# Designing a minibinder for an ArsR family regulator

The target is an ArsR family transcriptional regulator from Herbaspirillum.

Target sequence: MNDYEKMQRADLRLRVLQVLSSVPGYRANESLVRQQLLERYAHALSQDALRGELAWLNEQGLLTYQGSDIVLASITQRGQDCAAGLVQVPGVKRPGPDEMLVAAGIGILRQL

Starting binder: SNFKLLEDPTAEEFIDLYRALVEAKRRKGINVDSAEVEANIPIFKNYFAGIEAGEGDVARGKRIVRDIWKRFLEAYNKLEQ

A model of the two together, with the target as the first chain:
Amino acid sequence: MNDYEKMQRADLRLRVLQVLSSVPGYRANESLVRQQLLERYAHALSQDALRGELAWLNEQGLLTYQGSDIVLASITQRGQDCAAGLVQVPGVKRPGPDEMLVAAGIGILRQL
Amino acid sequence: SNFKLLEDPTAEEFIDLYRALVEAKRRKGINVDSAEVEANIPIFKNYFAGIEAGEGDVARGKRIVRDIWKRFLEAYNKLEQ
Repeated sequence: MNDYEKMQRADLRLRVLQVLSSVPGYRANESLVRQQLLERYAHALSQDALRGELAWLNEQGLLTYQGSDIVLASITQRGQDCAAGLVQVPGVKRPGPDEMLVAAGIGILRQL
Repeated sequence: SNFKLLEDPTAEEFIDLYRALVEAKRRKGINVDSAEVEANIPIFKNYFAGIEAGEGDVARGKRIVRDIWKRFLEAYNKLEQ
């Protein structure tokens, strides 16, 4: 796998964790994850491609998943920390400092 | 009202307004998760440290800080009316 493909997969893995971190209950089925990846990040993934990344992320302890026909993914605390840039995991892109600042700053502005 | 628009607030000034905004929300009965506040402080400090060290696009970083400062100030003033 070339360096460009490695970077693309690392970015995708970060975005999966960010999607799961943003949903109430920190848990979502495959269809919701695929929809959010497309809508928020313009990532169009096949079901098989997403399942490959979920399996990899599970092996890293960043999420768990269950089911075979309808896969439900649940982010772990380590996965939430990784998505926020508090833990570094090789193979997952680190969120940029601008992205982290904006997310932290805008969070307090919600619910006014 | 004790806070004013600053072009380039320091880390300390930025965090002071952030904390004031947290307390203003709490005075209005809006729940603010203390663990979230605690986790955000080092994110702010690290960002300002990066600007000070000249890391990345410093001019863009200052613009982002400026935009967030303005939004904090507007929210704070609205809550304190």

All structures here, and all verdicts on binding, are computed rather than measured.

## Trial 1

Does I43V+F44L raise, lower or preserve binding?

It is predicted to lower it sharply. In the binder's second helix, I43 rests against target M100 and A104, and F44 against L101, A104 and G105. With both shortened, no reliable complex emerges, perhaps because too little of this nonpolar patch is covered.

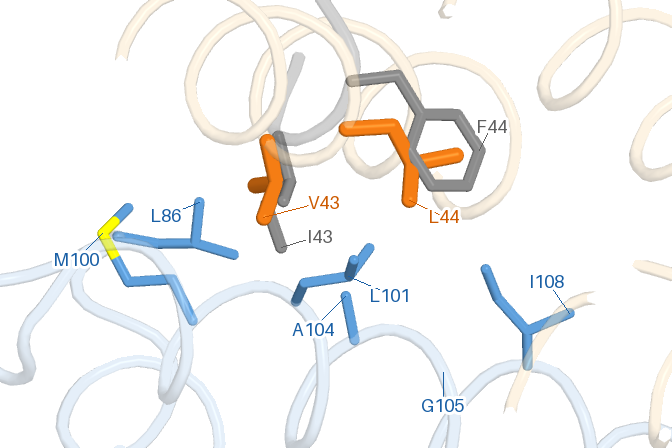
I43V+F44L near target M100, L101 and A104, with old side chains gray, new ones orange and target residues blue. In every panel, a dashed line is a polar contact in that particular model; the text follows the consensus of the predictions, so the two can differ.

## Trial 2

Is E36K+I68L a better binder, a worse one or equivalent?

Better, by prediction, and it becomes the running best. In the second helix, E36 only grazes target G107, whereas K36 forms a salt bridge with target D81. In the third, L68 keeps isoleucine's contact with target L101 and adds G105. Either the charge pairing or the new shape could account for the gain.

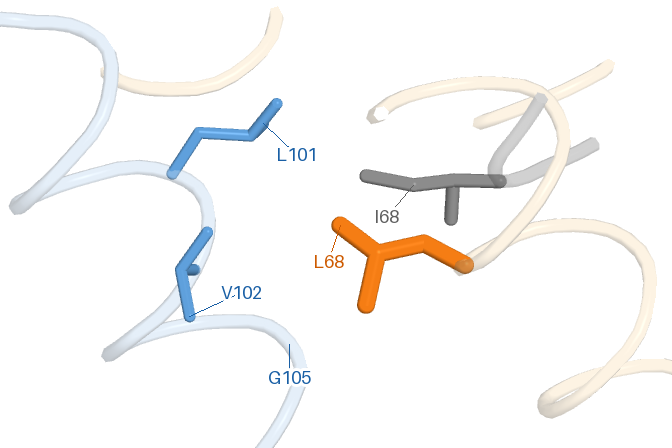
I68L beside target L101, V102 and G105.

## Trial 3

How does F44Y+Y47F change binding?

It badly erodes predicted binding. Binder Y44 adds a hydrogen bond to the backbone of target A104. One turn along, F47 stays against target P97, D98 and L101 but loses tyrosine's hydrogen bond to D98. This trial cannot tell which hydroxyl matters.

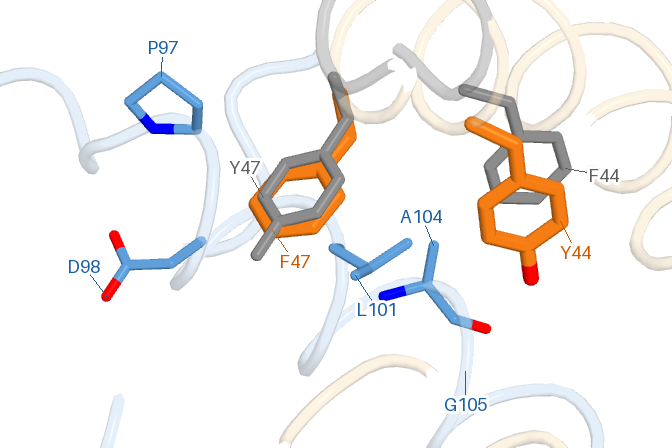
F44Y+Y47F beside target P97, D98, L101 and A104.

## Trial 4

Does I30V+I43V strengthen binding, weaken it or preserve it?

It roughly preserves it in the model, and is not kept. The binder's loop residue 30 loses a marginal contact with target Q111, while V43 gives up target L86 but retains M100. This tolerance casts suspicion on F44L in trial 1, though the background differs.

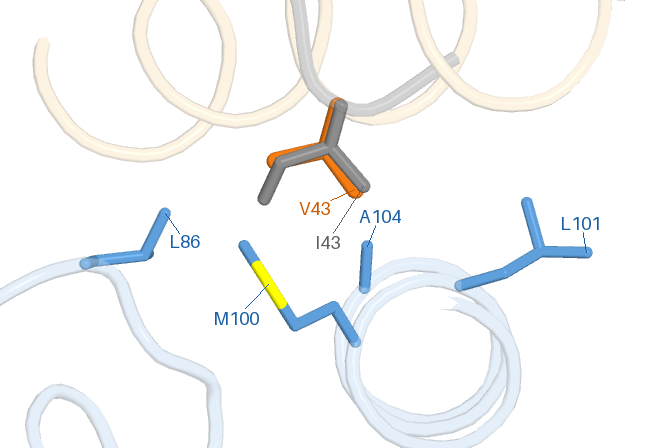
I43V beside target L86 and M100.

## Trial 5

Is I43D+L68P better, worse or equivalent?

Far worse, by prediction, with no dependable bound arrangement. Aspartate puts a charge where binder I43 meets nonpolar target L86 and M100. Proline replaces the leucine against target L101 and G105 and may distort the third helix. Either could suffice.

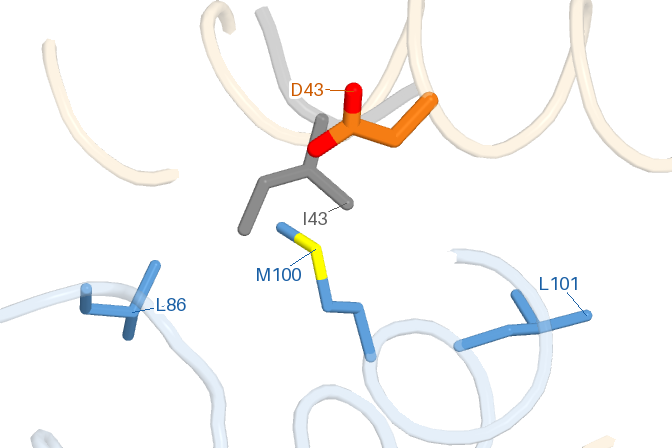
I43D beside target L86, M100 and L101.

## Trial 6

What does K36N+Y47L do to binding?

It severely erodes modelled binding, leaving the binder's placement uncertain. Neutral asparagine cannot make K36's salt bridge to target D81, and leucine lacks the ring that Y47 lays over target P97, D98 and L101. Both losses may contribute.

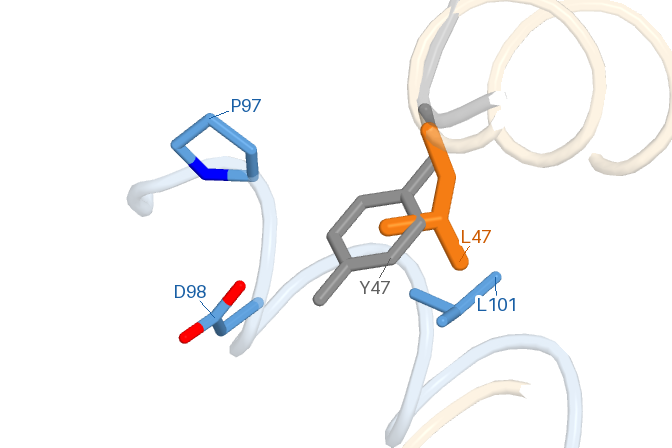
Y47L, overlaid on the earlier design's pose, beside target P97, D98 and L101.

## Trial 7

Does I64R+F72Q raise, lower or preserve binding?

It is expected to lower it greatly, and no trustworthy complex results. In the third helix, I64 touches target D98 and L101, while F72 covers G105, I108 and L109. Arginine could in principle pair with D98, but these polar replacements probably sacrifice too much hydrophobic contact.

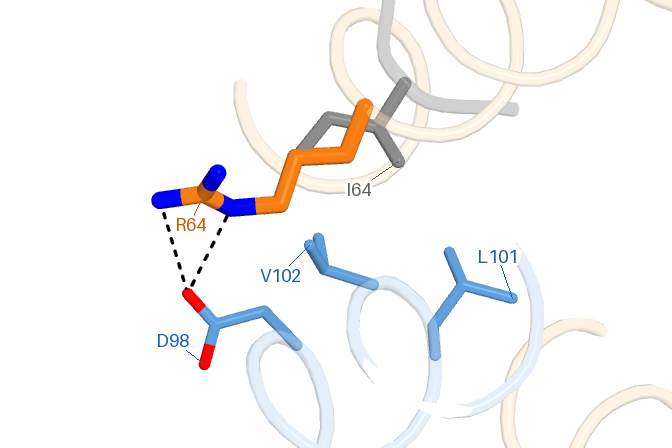
I64R beside target D98, L101 and V102.

## Trial 8

Does K25Q+L68S make a better, worse or equivalent binder?

A much worse one, computationally, without a convincing docked position. K25, in the first helix, lies along target I108, Q111 and L112 and hydrogen-bonds to the backbone of I108 and Q111. Glutamine is shorter, and small, polar serine probably cannot replace L68 against target L101. The two effects remain entangled.

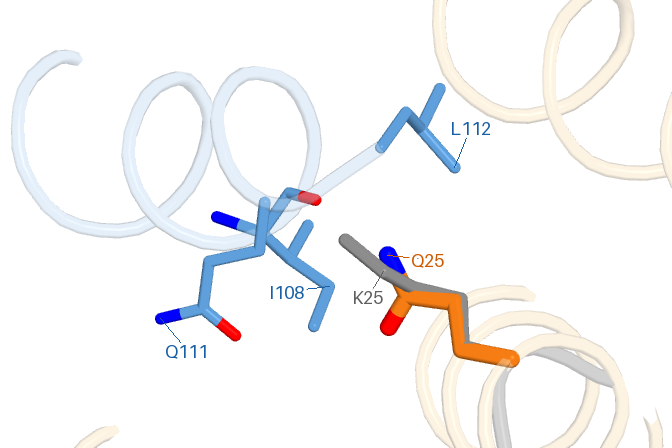
K25Q, overlaid on the earlier design's pose, beside target I108, Q111 and L112.

## Trial 9

How does F44Y alone change binding?

It erodes predicted binding. The binder's ring still meets target L101 and A104, but the added hydroxyl makes no hydrogen bond to the target. Burying an unpaired polar group is a plausible cost, although the bond seen in trial 3 did not rescue that variant.

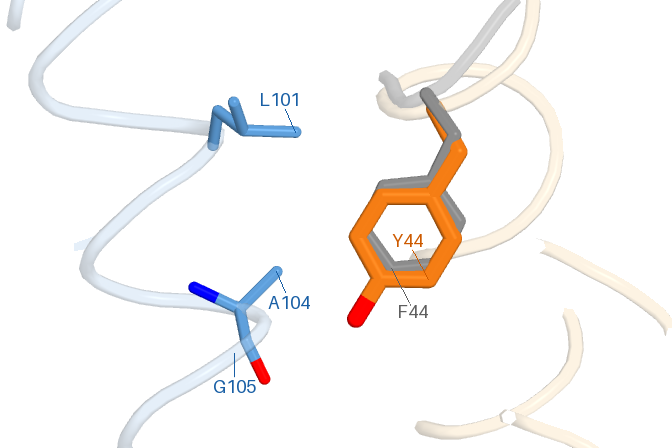
F44Y beside target L101, A104 and G105.

## Trial 10

Does I64L raise, lower or preserve binding?

It is predicted to leave it about the same, and is not kept. Binder L64 retains target D98 but loses L101, suggesting that the exact branching here matters little.

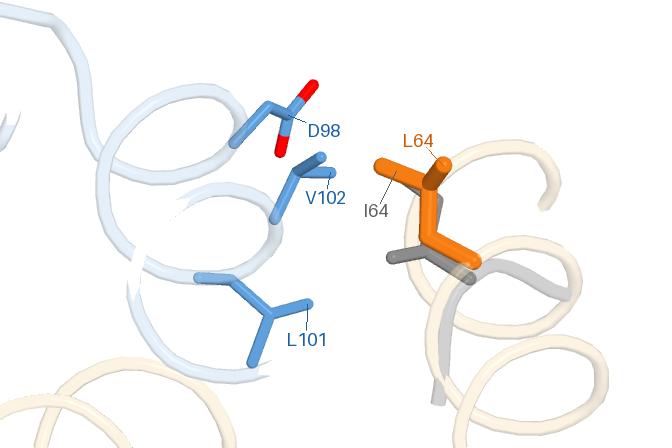
I64L beside target D98, L101 and V102.

## Trial 11

Is N40S+Y47F better, worse or equivalent?

Better, in the model, and it becomes the running best. In the second helix, N40 leans on target A104, whereas S40 only brushes A104 and L86. F47 keeps target P97, D98 and L101 without the hydrogen bond, which is evidently dispensable. Binder F14 also gains target L101, and K36 nestles against D81. Neither edit can claim the improvement alone.

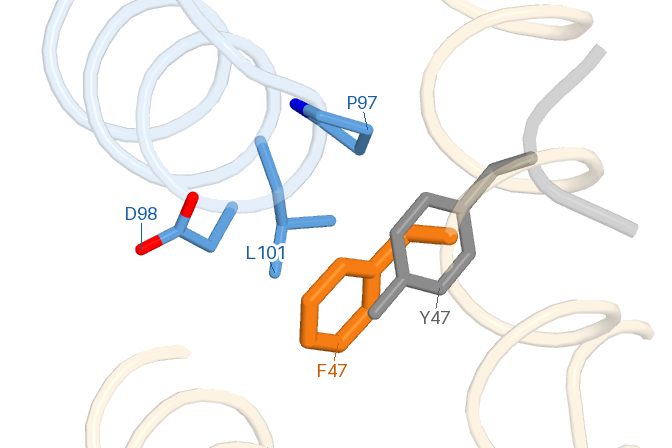
Y47F beside target P97, D98 and L101.

## Trial 12

How does F44Y affect binding in this new background?

It erodes predicted binding heavily. Binder Y44 contacts target L101 and A104 just as F44 does, so the contacts do not explain the size of the loss. With trial 9, this suggests the site disfavors the hydroxyl and points to F44Y as the liability in trial 3.

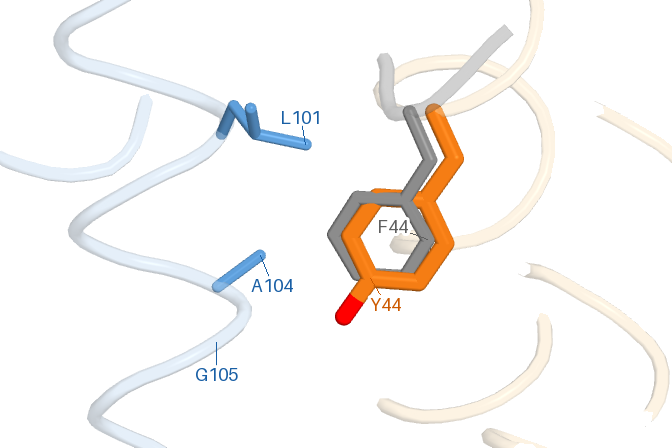
F44Y beside target L101, A104 and G105.

## Trial 13

Does L68I+R71L raise, lower or preserve binding?

It lowers computed binding steeply. Binder I68 keeps target L101 but trades G105 for V102. Nearby in the third helix, L71 still meets target L109 but lacks arginine's length and charge. Binder I43 also loses target L86. A shifted fit is possible, but neither edit is isolated.

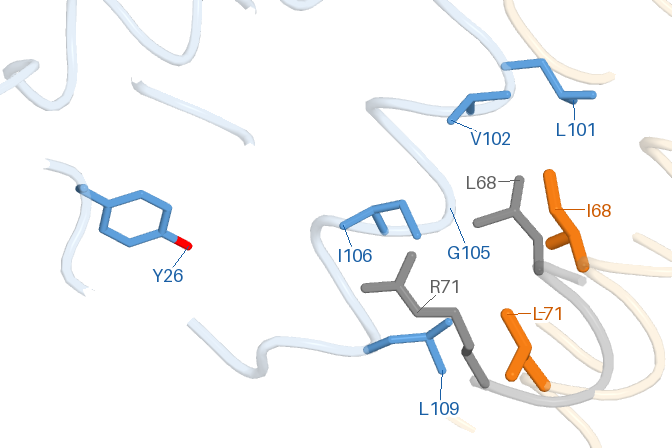
L68I+R71L beside target L101, V102, G105 and L109.

## Trial 14

Is K25M a better binder, a worse one or equivalent?

Better, by prediction, and it becomes the running best. Binder K25 touches target I108 and hydrogen-bonds to the backbone of I108 and Q111. Methionine forfeits those bonds but lies against I108, Q111 and L112, while binder L79 gains L112. A long, uncharged side chain seems to suit this largely nonpolar end of the target.

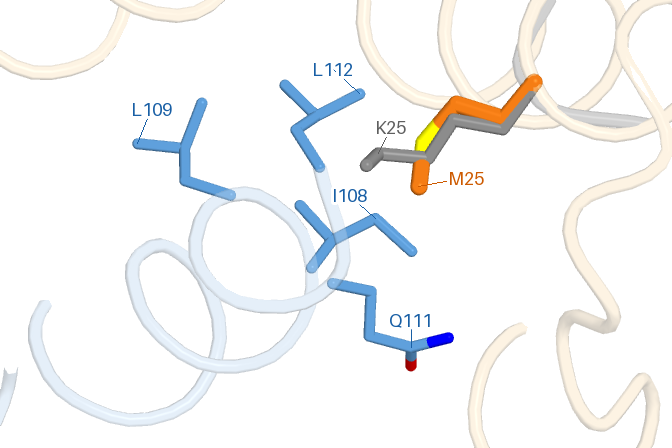
K25M beside target I108, Q111 and L112.

## Trial 15

How does F47W+V65I change binding?

It erodes modelled binding. Binder W47 meets the same target P97, D98 and L101 as phenylalanine, and I65, in the third helix, firms up valine's faint contact with L101. The contacts show no loss, though the extra bulk may crowd the site.

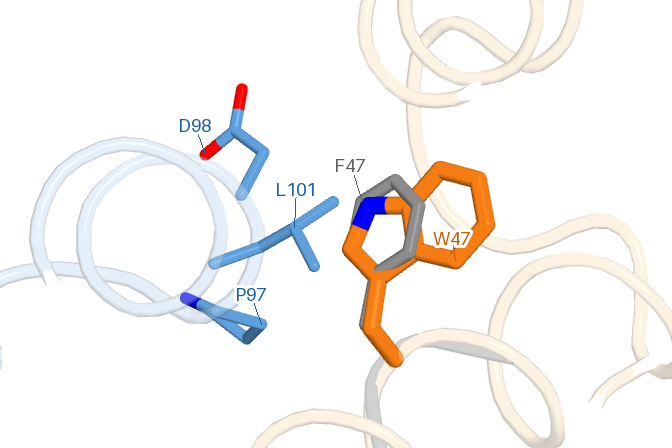
F47W beside target P97, D98 and L101.

## Trial 16

Does R71V+F72Y raise, lower or preserve binding?

It is predicted to lower it drastically. Binder V71 keeps target L109, and Y72 keeps G105, I108 and L109 while adding a hydrogen bond to the G105 backbone. Elsewhere some contacts form, but binder F14 loses target L101 and L79 loses L112. The interface appears to shift, and either edit could be responsible.

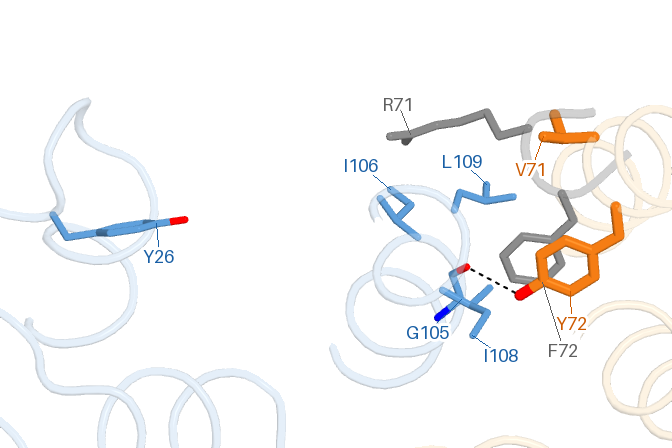
R71V+F72Y beside target G105, I108 and L109.

## What this target wants from a binder

The overall best comes from trial 14 and carries K25M+E36K+N40S+Y47F+I68L. It is predicted to bind far better than the starting design, with a confidently modelled interface.

Final binder: SNFKLLEDPTAEEFIDLYRALVEAMRRKGINVDSAKVEASIPIFKNFFAGIEAGEGDVARGKRIVRDLWKRFLEAYNKLEQ

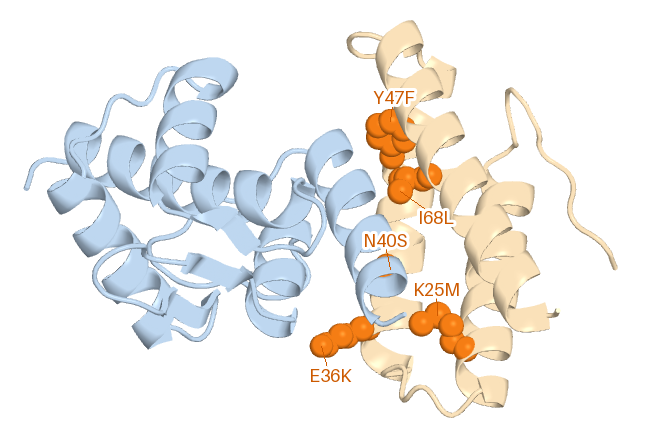
The final complex, with the target pale blue, the binder pale orange and side chains that differ from the start as orange spheres.

The predictions favor hydrophobic coverage of the target's helical stretch from P97 to L109. Binder F14, F44, F47 and L68 gather around target L101, and F72 covers G105, I108 and L109. Binder Y18, V22, M25 and V32 also meet target I108, with M25 and L79 reaching L112. The clearest single-edit preferences are phenylalanine over tyrosine at 44 and methionine over lysine at 25.

Positive charges suit the acidic edges, where binder K36 pairs with target D81 and R60 with D98, though neither bridge is tested alone. Binder positions 43 and 64 tolerate similar aliphatic side chains, and the favored design has a small serine at 40.

The predictions argue against a hydroxyl at binder position 44. More tentatively, since the evidence comes from paired edits, they disfavor polar residues at 43, 64, 68 and 72, proline at 68, leucine or tryptophan at 47, and shorter nonpolar replacements for R71. An extra hydrogen bond is no guarantee of better predicted binding on this surface.